# Designing a minibinder against a DUF1722 protein

The target is a DUF1722 domain-containing protein from unclassified Bacillota, and the sequence shown may be just one domain of it. Its binding site is mostly helical, mixing lysines and arginines with aromatic side chains.

Target sequence: MNNEILTQVKTNLQNKNIPIKKIEQEWSKLKYAVLEKSPQLYNEIRQLLTVKVGYSRDEFLRLTELALTLDENTGYAVNALQHVWGYFKKLATDDERSEFEKKLRDYASGSESLSNIKEFLYKLSVKYQRAYLLKSYYFQSK

Starting binder, 64 residues: MFYDLSDELERKVLALIEYLIENGYSAEAIIDGTIDFLYYRFGDVSDDVIQDVEAVIYELLFDN

Folding the sequences together gives this model.
């Protein structure tokens, strides 16, 4: 299901001499799409990009593909949703906060879809003009 | 913008981030270095502050 994201990332990083800044730019769009699949793989990629020993575009792509091909995990998805909610936590109205909390509870209990919560958060990203989030693959990710 | 930090501390954190950017550190290294500074100064760093640090650094580096 995330094959379109993987194709786009591989296309963006296809040049073997690509500078690390371009990999970091791609990572900024992937962070929450990876986090919702695996906090472990999220941390492995962060370590890869923090420590400059053994820089590898191929390793970045390998870890990204591993993460994006994982099945949905409710607990990991809840954790990522809460991280993204953090961008709105001090901006959101009481009604928006109550709606997020209800949708999150309903998702955890199986009565709300992940895509519906992501749509809600995407609308908040537009409302509050959070360009960083609007550029993210997170809202396309499944 | 760091909603949970005093104005003085916020200025110090932003100055550290700018210094690290000027010296060519990676985005993830700047995040780690900034969080380490906060741990060193205060012994603990809330998840809200960590999240603000991440958001500010990526917005400064890539939000053009």
């Amino acid at each position: 299901m995330n094959n379109e994201i993987l194709t786009q990332v591989k296309t963006n990083l296809q040049n073997k001499n690509i500078p690390i800044k371009k990999i970091e730019q791609e990572w900024s769009k992937l962070k929450y799409a990876v986090l919702e699949k695996s906090p472990q793989l999220y941390n492995e990629i962060r370590q890869l990009l923090t420590v400059k020993v053994g820089y590898s575009r191929d390793e970045f792509l390998r870890l990204t593909e591993l993460a994006l091909t994982l099945d949905e995990n409710t607990g990991y998805a809840v954790n990522a949703l809460q991280h993204v909610w953090g961008y709105f936590k001090k901006l959101a109205t009481d009604d928006e906060r109550s709606e997020f909390e209800k949708k999150l509870r309903d998702y955890a209990s199986g009565s709300e879809s992940l895509s519906n919560i992501k749509e809600f958060l995407y609308k908040l990203s537009v409302k509050y003009q959070r360009a960083y989030l609007l550029k993210s693959y997170y809202f396309q990710s499944k | 913008m760091f909603y949970d930090l005093s104005d003085e501390l916020e200025r110090k954190v932003l100055a550290l981030i700018e210094y690290l950017i000027e010296n060519g550190y990676s985005a993830e290294a700047i995040i780690d270095g900034t969080i380490d500074f906060l741990y060193y100064r205060f012994g603990d760093v809330s998840d809200d502050v960590i999240q603000d640090v991440e958001a500010v650094i990526y917005e400064l580096l890539f939000d053009n």

None of these binders has been made or assayed; all structures and outcomes are computed. Each mutant is built on the running best and compared with it. Residues belong to the binder unless marked as the target's.

## Helices 2 and 3 of the binder

Problem: What does Ser46Pro/Asp48Asn do to the starting design?

Solution: Predicted affinity rises sharply, and this mutant becomes the running best. Asp48 formed a salt bridge with target Lys89; Asn48 instead lies against target Lys90, while Asp47 takes over the bridge. Position 46 makes no lasting contact, though proline may steady the start of helix 3. Either substitution could be responsible.

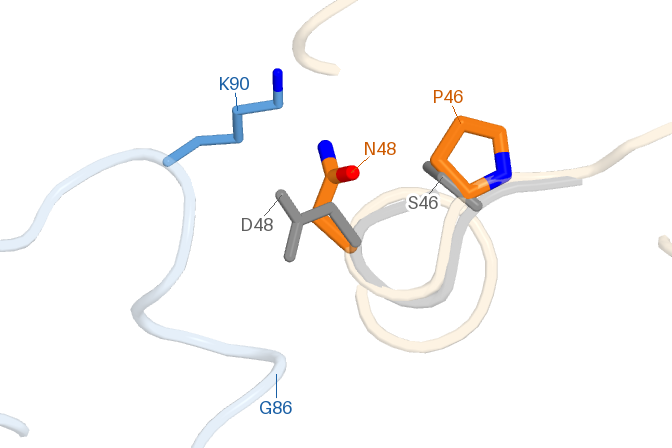
Ser46Pro/Asp48Asn near target Gly86 and Lys90, with the old binder overlaid on the new pose (old side chains gray, new orange, target residues blue). Dashes in these pictures mark polar contacts in a single prediction; the description keeps to bonds found in a majority of the models.

Problem: How does Glu28Gly/Asn48Ser fare?

Solution: It is predicted to bind far more weakly. Glu28 hydrogen-bonded to target Trp27 and paired with target Lys31 and Arg46, which glycine cannot do. Ser48 leaves target Lys90, and the binder docks differently. The lost carboxylate is a likely cause.

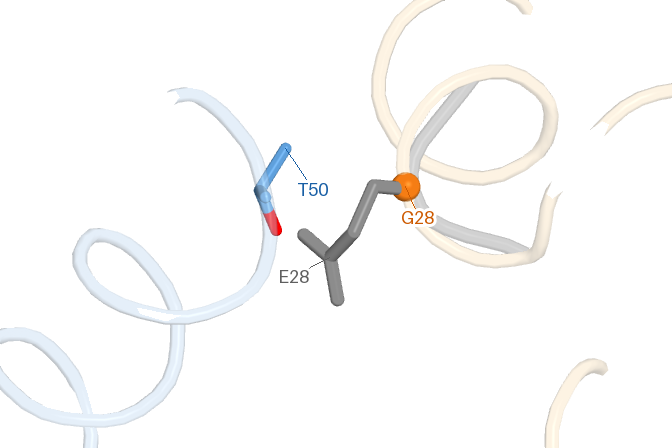
Glu28Gly near target Thr50, with the old binder overlaid on the new pose.

Problem: What follows from Tyr58Leu/Leu61Gly?

Solution: The pair is predicted to be severely damaging. Tyr58 rested on target Ser28 and Tyr132, while Leu61 only grazed target Lys21. The mutant cannot be placed reliably, so lost ring packing and a helix loosened by glycine are only possibilities.

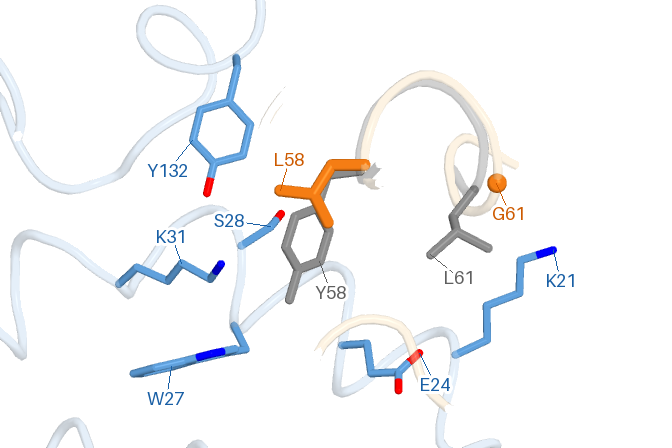
Tyr58Leu/Leu61Gly near target Lys21, Ser28 and Tyr132.

Problem: What is the effect of Glu28Asp/Ala29Thr?

Solution: Predicted affinity falls steeply. Asp28 keeps both salt bridges and the hydrogen bond but no longer packs against target Trp27 or Thr50, and Ser26 loses its bonds to the target backbone. Thr29, like alanine, only brushes target Thr50. Aspartate may be too short, or branched threonine may disturb helix 2.

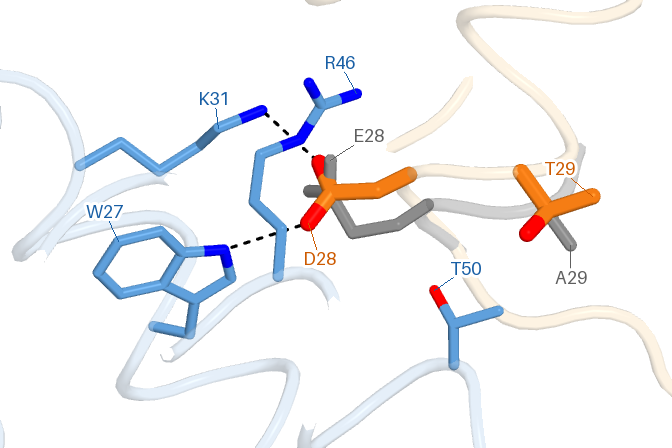
Glu28Asp/Ala29Thr beside target Trp27, Lys31, Arg46 and Thr50.

## The aromatic end of helix 3

Problem: How does Ala29Gly/Phe62Ile compare?

Solution: It is far inferior by the score. Phe62 spanned target Lys21, Glu24 and Gln25, whereas isoleucine reaches only the last. A flat ring probably covers these long side chains better, although Gly29, still hardly in contact, could also weaken helix 2.

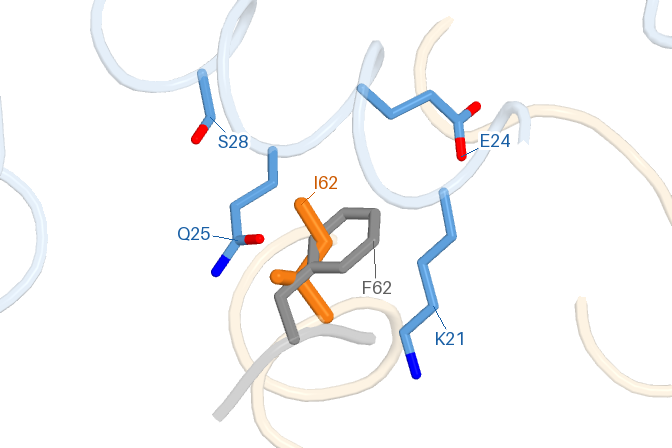
Phe62Ile beside target Lys21, Glu24 and Gln25.

Problem: What happens with Tyr58Ala/Phe62Leu?

Solution: This mutant is predicted to bind more weakly. Ala58 retains target Tyr132 but loses target Ser28, and Leu62 keeps only target Gln25. Removing both rings plausibly leaves too little surface covered.

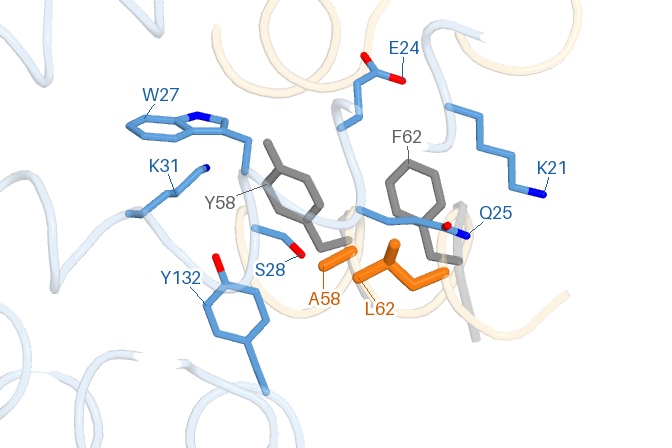
Tyr58Ala/Phe62Leu near target Gln25, Ser28 and Tyr132.

Problem: Where does Gln51Ala/Tyr58Phe stand?

Solution: The pair is predicted to be tolerated, leaving the running best unchanged. Phe58 keeps tyrosine's packing and adds target Lys31, suggesting the hydroxyl is dispensable. Ala51 gives up glutamine's hydrogen bonds to target Tyr32 and His83, but its backbone bonds to target Tyr87.

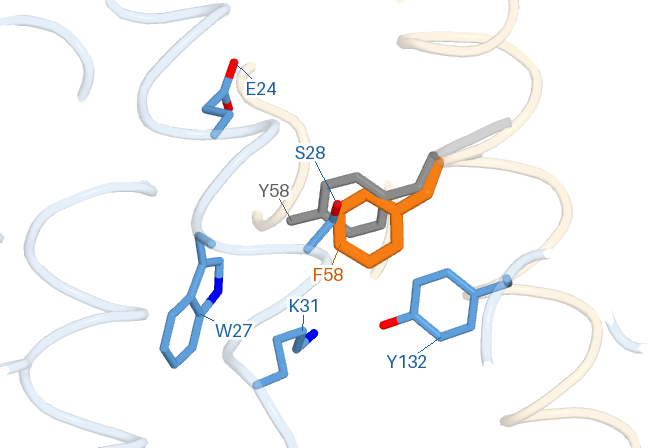
Tyr58Phe among target Ser28, Lys31 and Tyr132.

Problem: What comes of Asp52Tyr/Tyr58Thr?

Solution: Predicted affinity falls a long way. Tyr52 forfeits the salt bridge to target Arg130 and finds no stable partner. Thr58 holds target Tyr132 but not target Ser28, and the pose shifts. Losing the charge and the ring may both contribute.

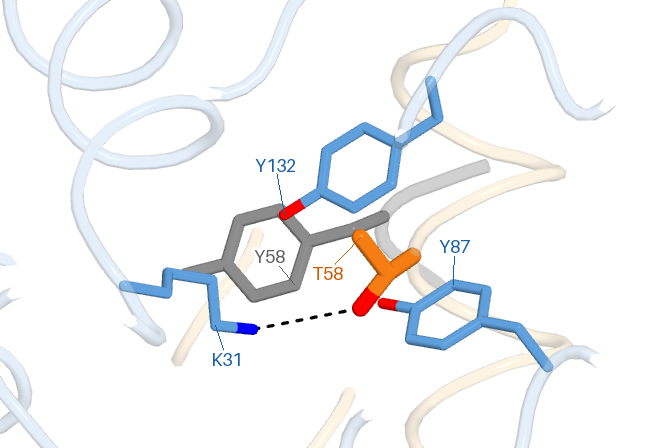
Tyr58Thr near target Lys31, Tyr87 and Tyr132, with the old binder overlaid on the new pose.

## Around target Tyr87 and Tyr132

Problem: What does Ala27Arg/Gln51Tyr do?

Solution: It is predicted to be highly damaging. Arg27 keeps the backbone hydrogen bond to target Glu24 and adds packing there. Tyr51 lies against target His83, Gly86 and Tyr87 but lacks glutamine's hydrogen bonds. Since alanine did without those bonds, bulk at either position seems the likelier cause.

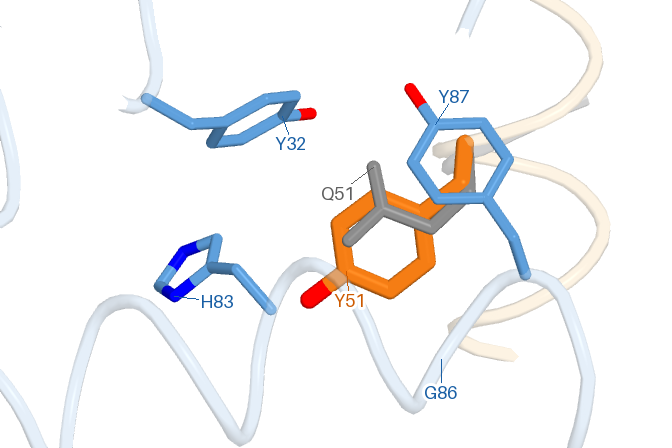
Gln51Tyr beside target Tyr32, His83, Gly86 and Tyr87.

Problem: How does Ser26Ala/Glu54Tyr perform?

Solution: Much weaker binding is predicted. Ala26 lacks the hydroxyl that bonded to the backbone of target Leu49 and Thr50. Glu54 paired with target Lys31 and hydrogen-bonded to target Tyr32, Tyr87 and Tyr132, which Tyr54 merely skims. Both polar losses probably matter.

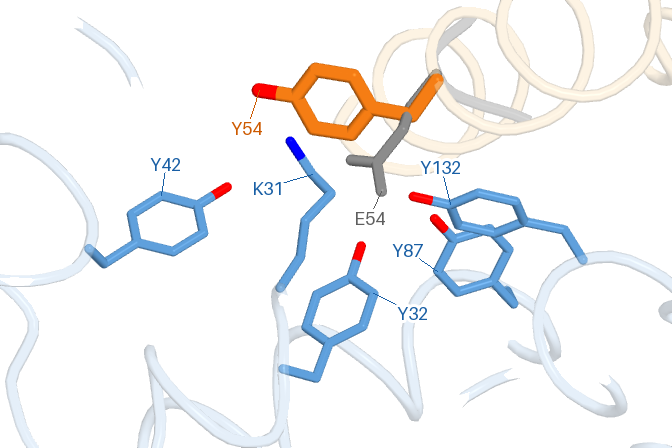
Glu54Tyr among target Lys31, Tyr32, Tyr87 and Tyr132.

Problem: What is the result of Asn48Tyr/Tyr58Trp?

Solution: By the score, it is greatly inferior. Tyr48 still meets target Lys90, and Trp58 extends its packing to target Glu24, Trp27 and Lys31. However, Asp47 loses its salt bridge and Glu54 its bonds to target Tyr87 and Tyr132. The larger rings may unsettle these neighbors.

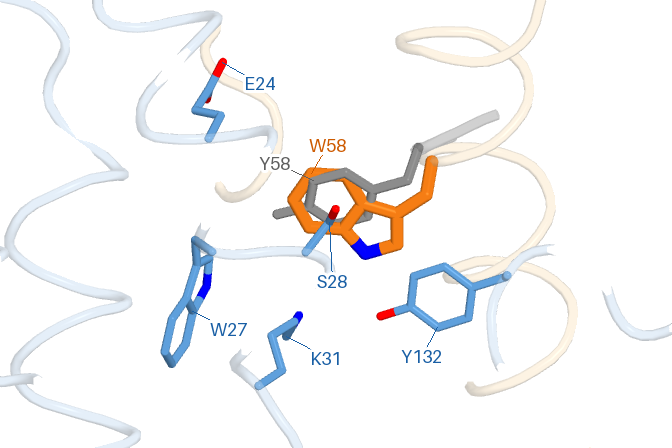
Tyr58Trp against target Glu24, Trp27, Ser28, Lys31 and Tyr132.

Problem: What does Asp47Glu/Ala55Met change?

Solution: Predicted affinity falls. Glu47 trades the bridge to target Lys89 for a hydrogen bond to target His83. Met55 adds target Tyr87 and Arg130 to alanine's contact with target Tyr132, but Asp52 loses its bridge to that arginine, perhaps through crowding.

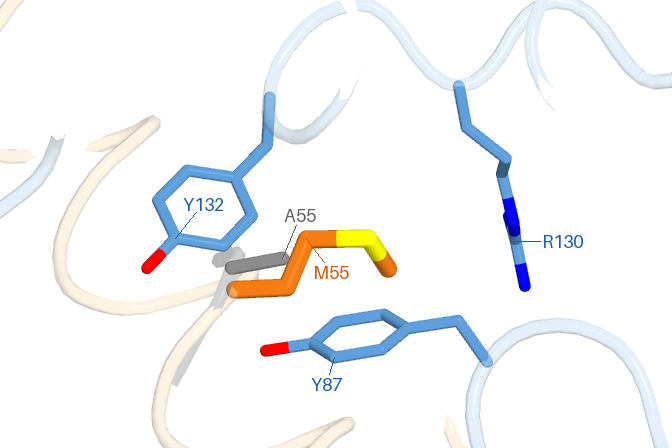
Ala55Met beside target Tyr87, Arg130 and Tyr132.

Problem: How does Gln51Ala/Glu54Asn fare?

Solution: It is predicted to bind more tightly and becomes the running best. Ala51 sheds glutamine's hydrogen bonds but stays against target Gly86 and Tyr87. Asn54 replaces the salt bridge to target Lys31 with a hydrogen bond and still bonds to target Tyr87 and Tyr132. A neutral amide may be easier to bury here, though neither substitution is tried alone.

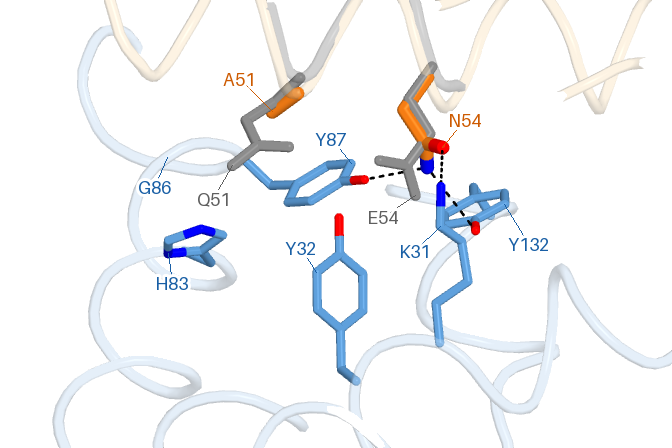
Gln51Ala/Glu54Asn near target Lys31, Gly86, Tyr87 and Tyr132.

Problem: What follows from Tyr3Met/Ala55Arg?

Solution: Predicted affinity falls sharply. Met3 keeps target Leu91 and adds target Lys90. Arg55 brings a positive charge close to target Arg130, while Asp52 loses its bridge and Asn54 its bonds to both target tyrosines. Repulsion and crowding are plausible causes.

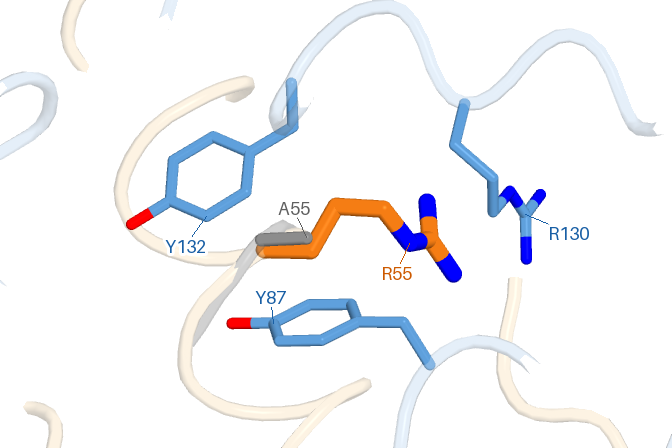
Ala55Arg beside target Tyr87, Arg130 and Tyr132.

## Positions 27 and 58 and the outer surface

Problem: What is the effect of Tyr58Trp/Leu60Arg?

Solution: Predicted affinity holds roughly level, and the running best stays. Trp58 again covers more target surface than tyrosine, but Asn54 loses its bonds to target Tyr87 and Tyr132, possibly offsetting that gain. Neither residue at position 60 engages the target consistently.

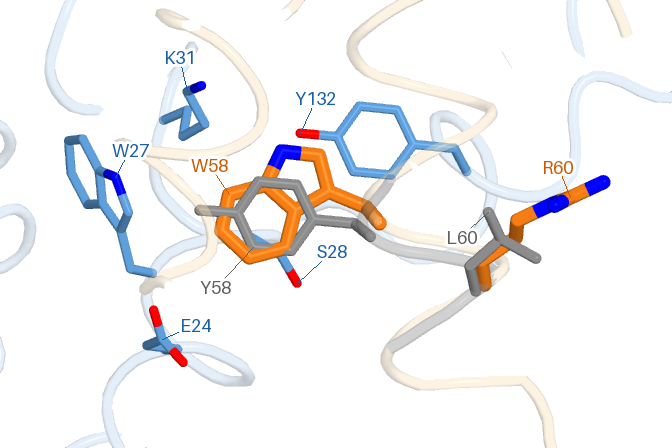
Tyr58Trp against target Trp27, Ser28, Lys31 and Tyr132.

Problem: How does Ala15Ser/Tyr58Trp compare?

Solution: It is inferior by the score. Trp58 makes the same broad contacts, and position 15 remains outside the interface, so the contacts offer no explanation. Serine, a poorer helix former than alanine, might weaken helix 1.

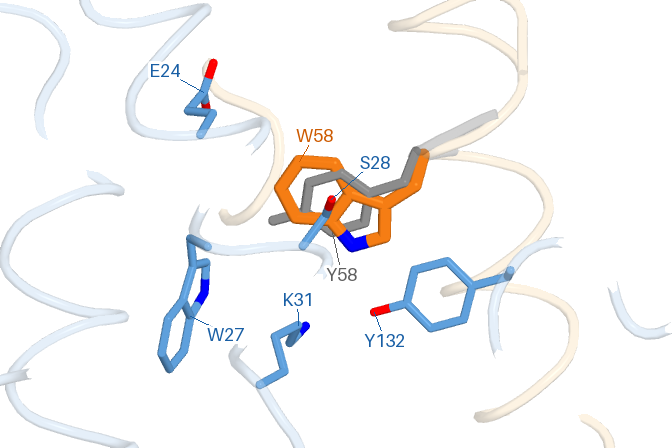
Tyr58Trp beside target Glu24, Ser28 and Tyr132.

Problem: What happens with Asn23Lys/Ala27Gly?

Solution: The pair is predicted to be tolerated but is not carried forward. Position 23 stays clear of the target, and Gly27 preserves the bond to target Glu24, which uses only the binder's backbone. Ser26 loses target Thr50, while Asp47 regains target Lys89.

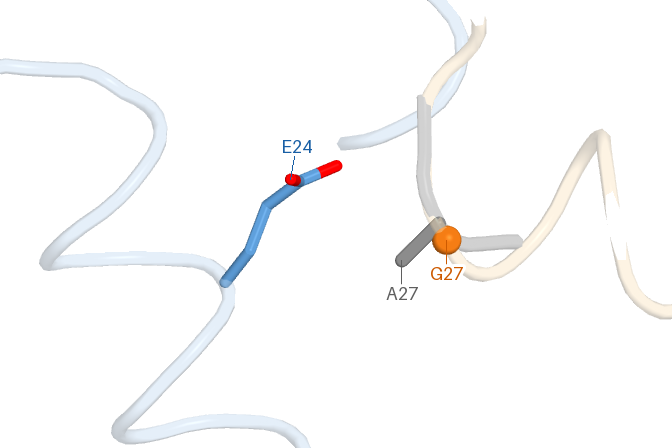
Ala27Gly beside target Glu24.

Problem: Where does Ala27Gly/Tyr58Trp stand?

Solution: It is about equal by the score, so the running best remains. Gly27 keeps its backbone bond, and Trp58 again adds target Glu24, Trp27 and Lys31. The wider coverage brings no evident predicted gain.

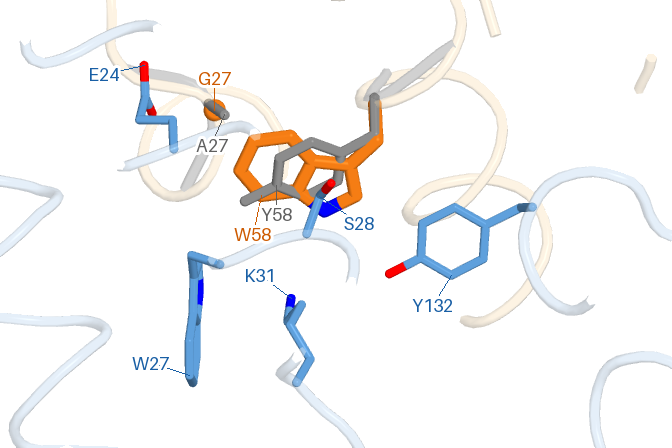
Ala27Gly/Tyr58Trp near target Glu24, Trp27 and Tyr132.

## The whole interface

The best design overall carries Ser46Pro/Asp48Asn/Gln51Ala/Glu54Asn. It has a confidently modelled interface and is predicted to bind far more tightly than the starting binder.

Final sequence: MFYDLSDELERKVLALIEYLIENGYSAEAIIDGTIDFLYYRFGDVPDNVIADVNAVIYELLFDN

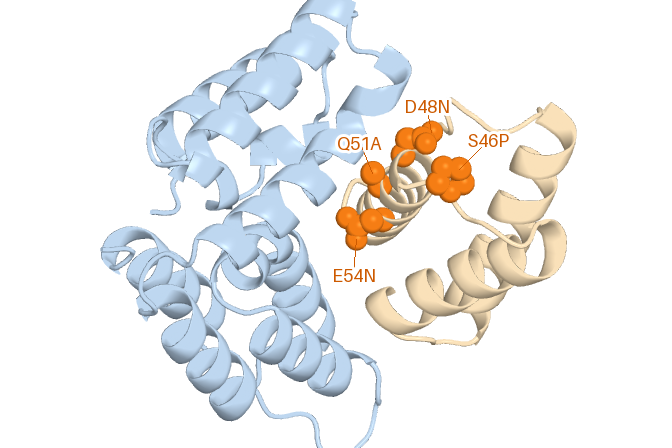
The final complex, with the target pale blue, the binder pale orange and side chains changed from the start as orange spheres.

Because substitutions come in pairs, preferences at single positions are inferences. Around helix 2, the predictions favor a hydroxyl at 26 for the target backbone, a small residue at 27, and glutamate at 28 to reach target Trp27, Lys31 and Arg46. Acidic residues at 4, 32, 52 and 63 pair with target Lys90, Arg46, Arg130 and Lys135, respectively.

Along helix 3, they favor Pro46 with Asn48, and a compact middle: Ala51 against target Gly86 and Tyr87, Asn54 bonding to target Lys31, Tyr87 and Tyr132, and Ala55 against target Tyr132. Rings suit positions 58 and 62, with tyrosine sufficient at 58 and phenylalanine at 62 spanning target Lys21, Glu24 and Gln25.

The predictions disfavor shortening Glu28, removing either ring, adding bulk at 48, 51, 54 or 55, and placing positive charge beside target Arg130.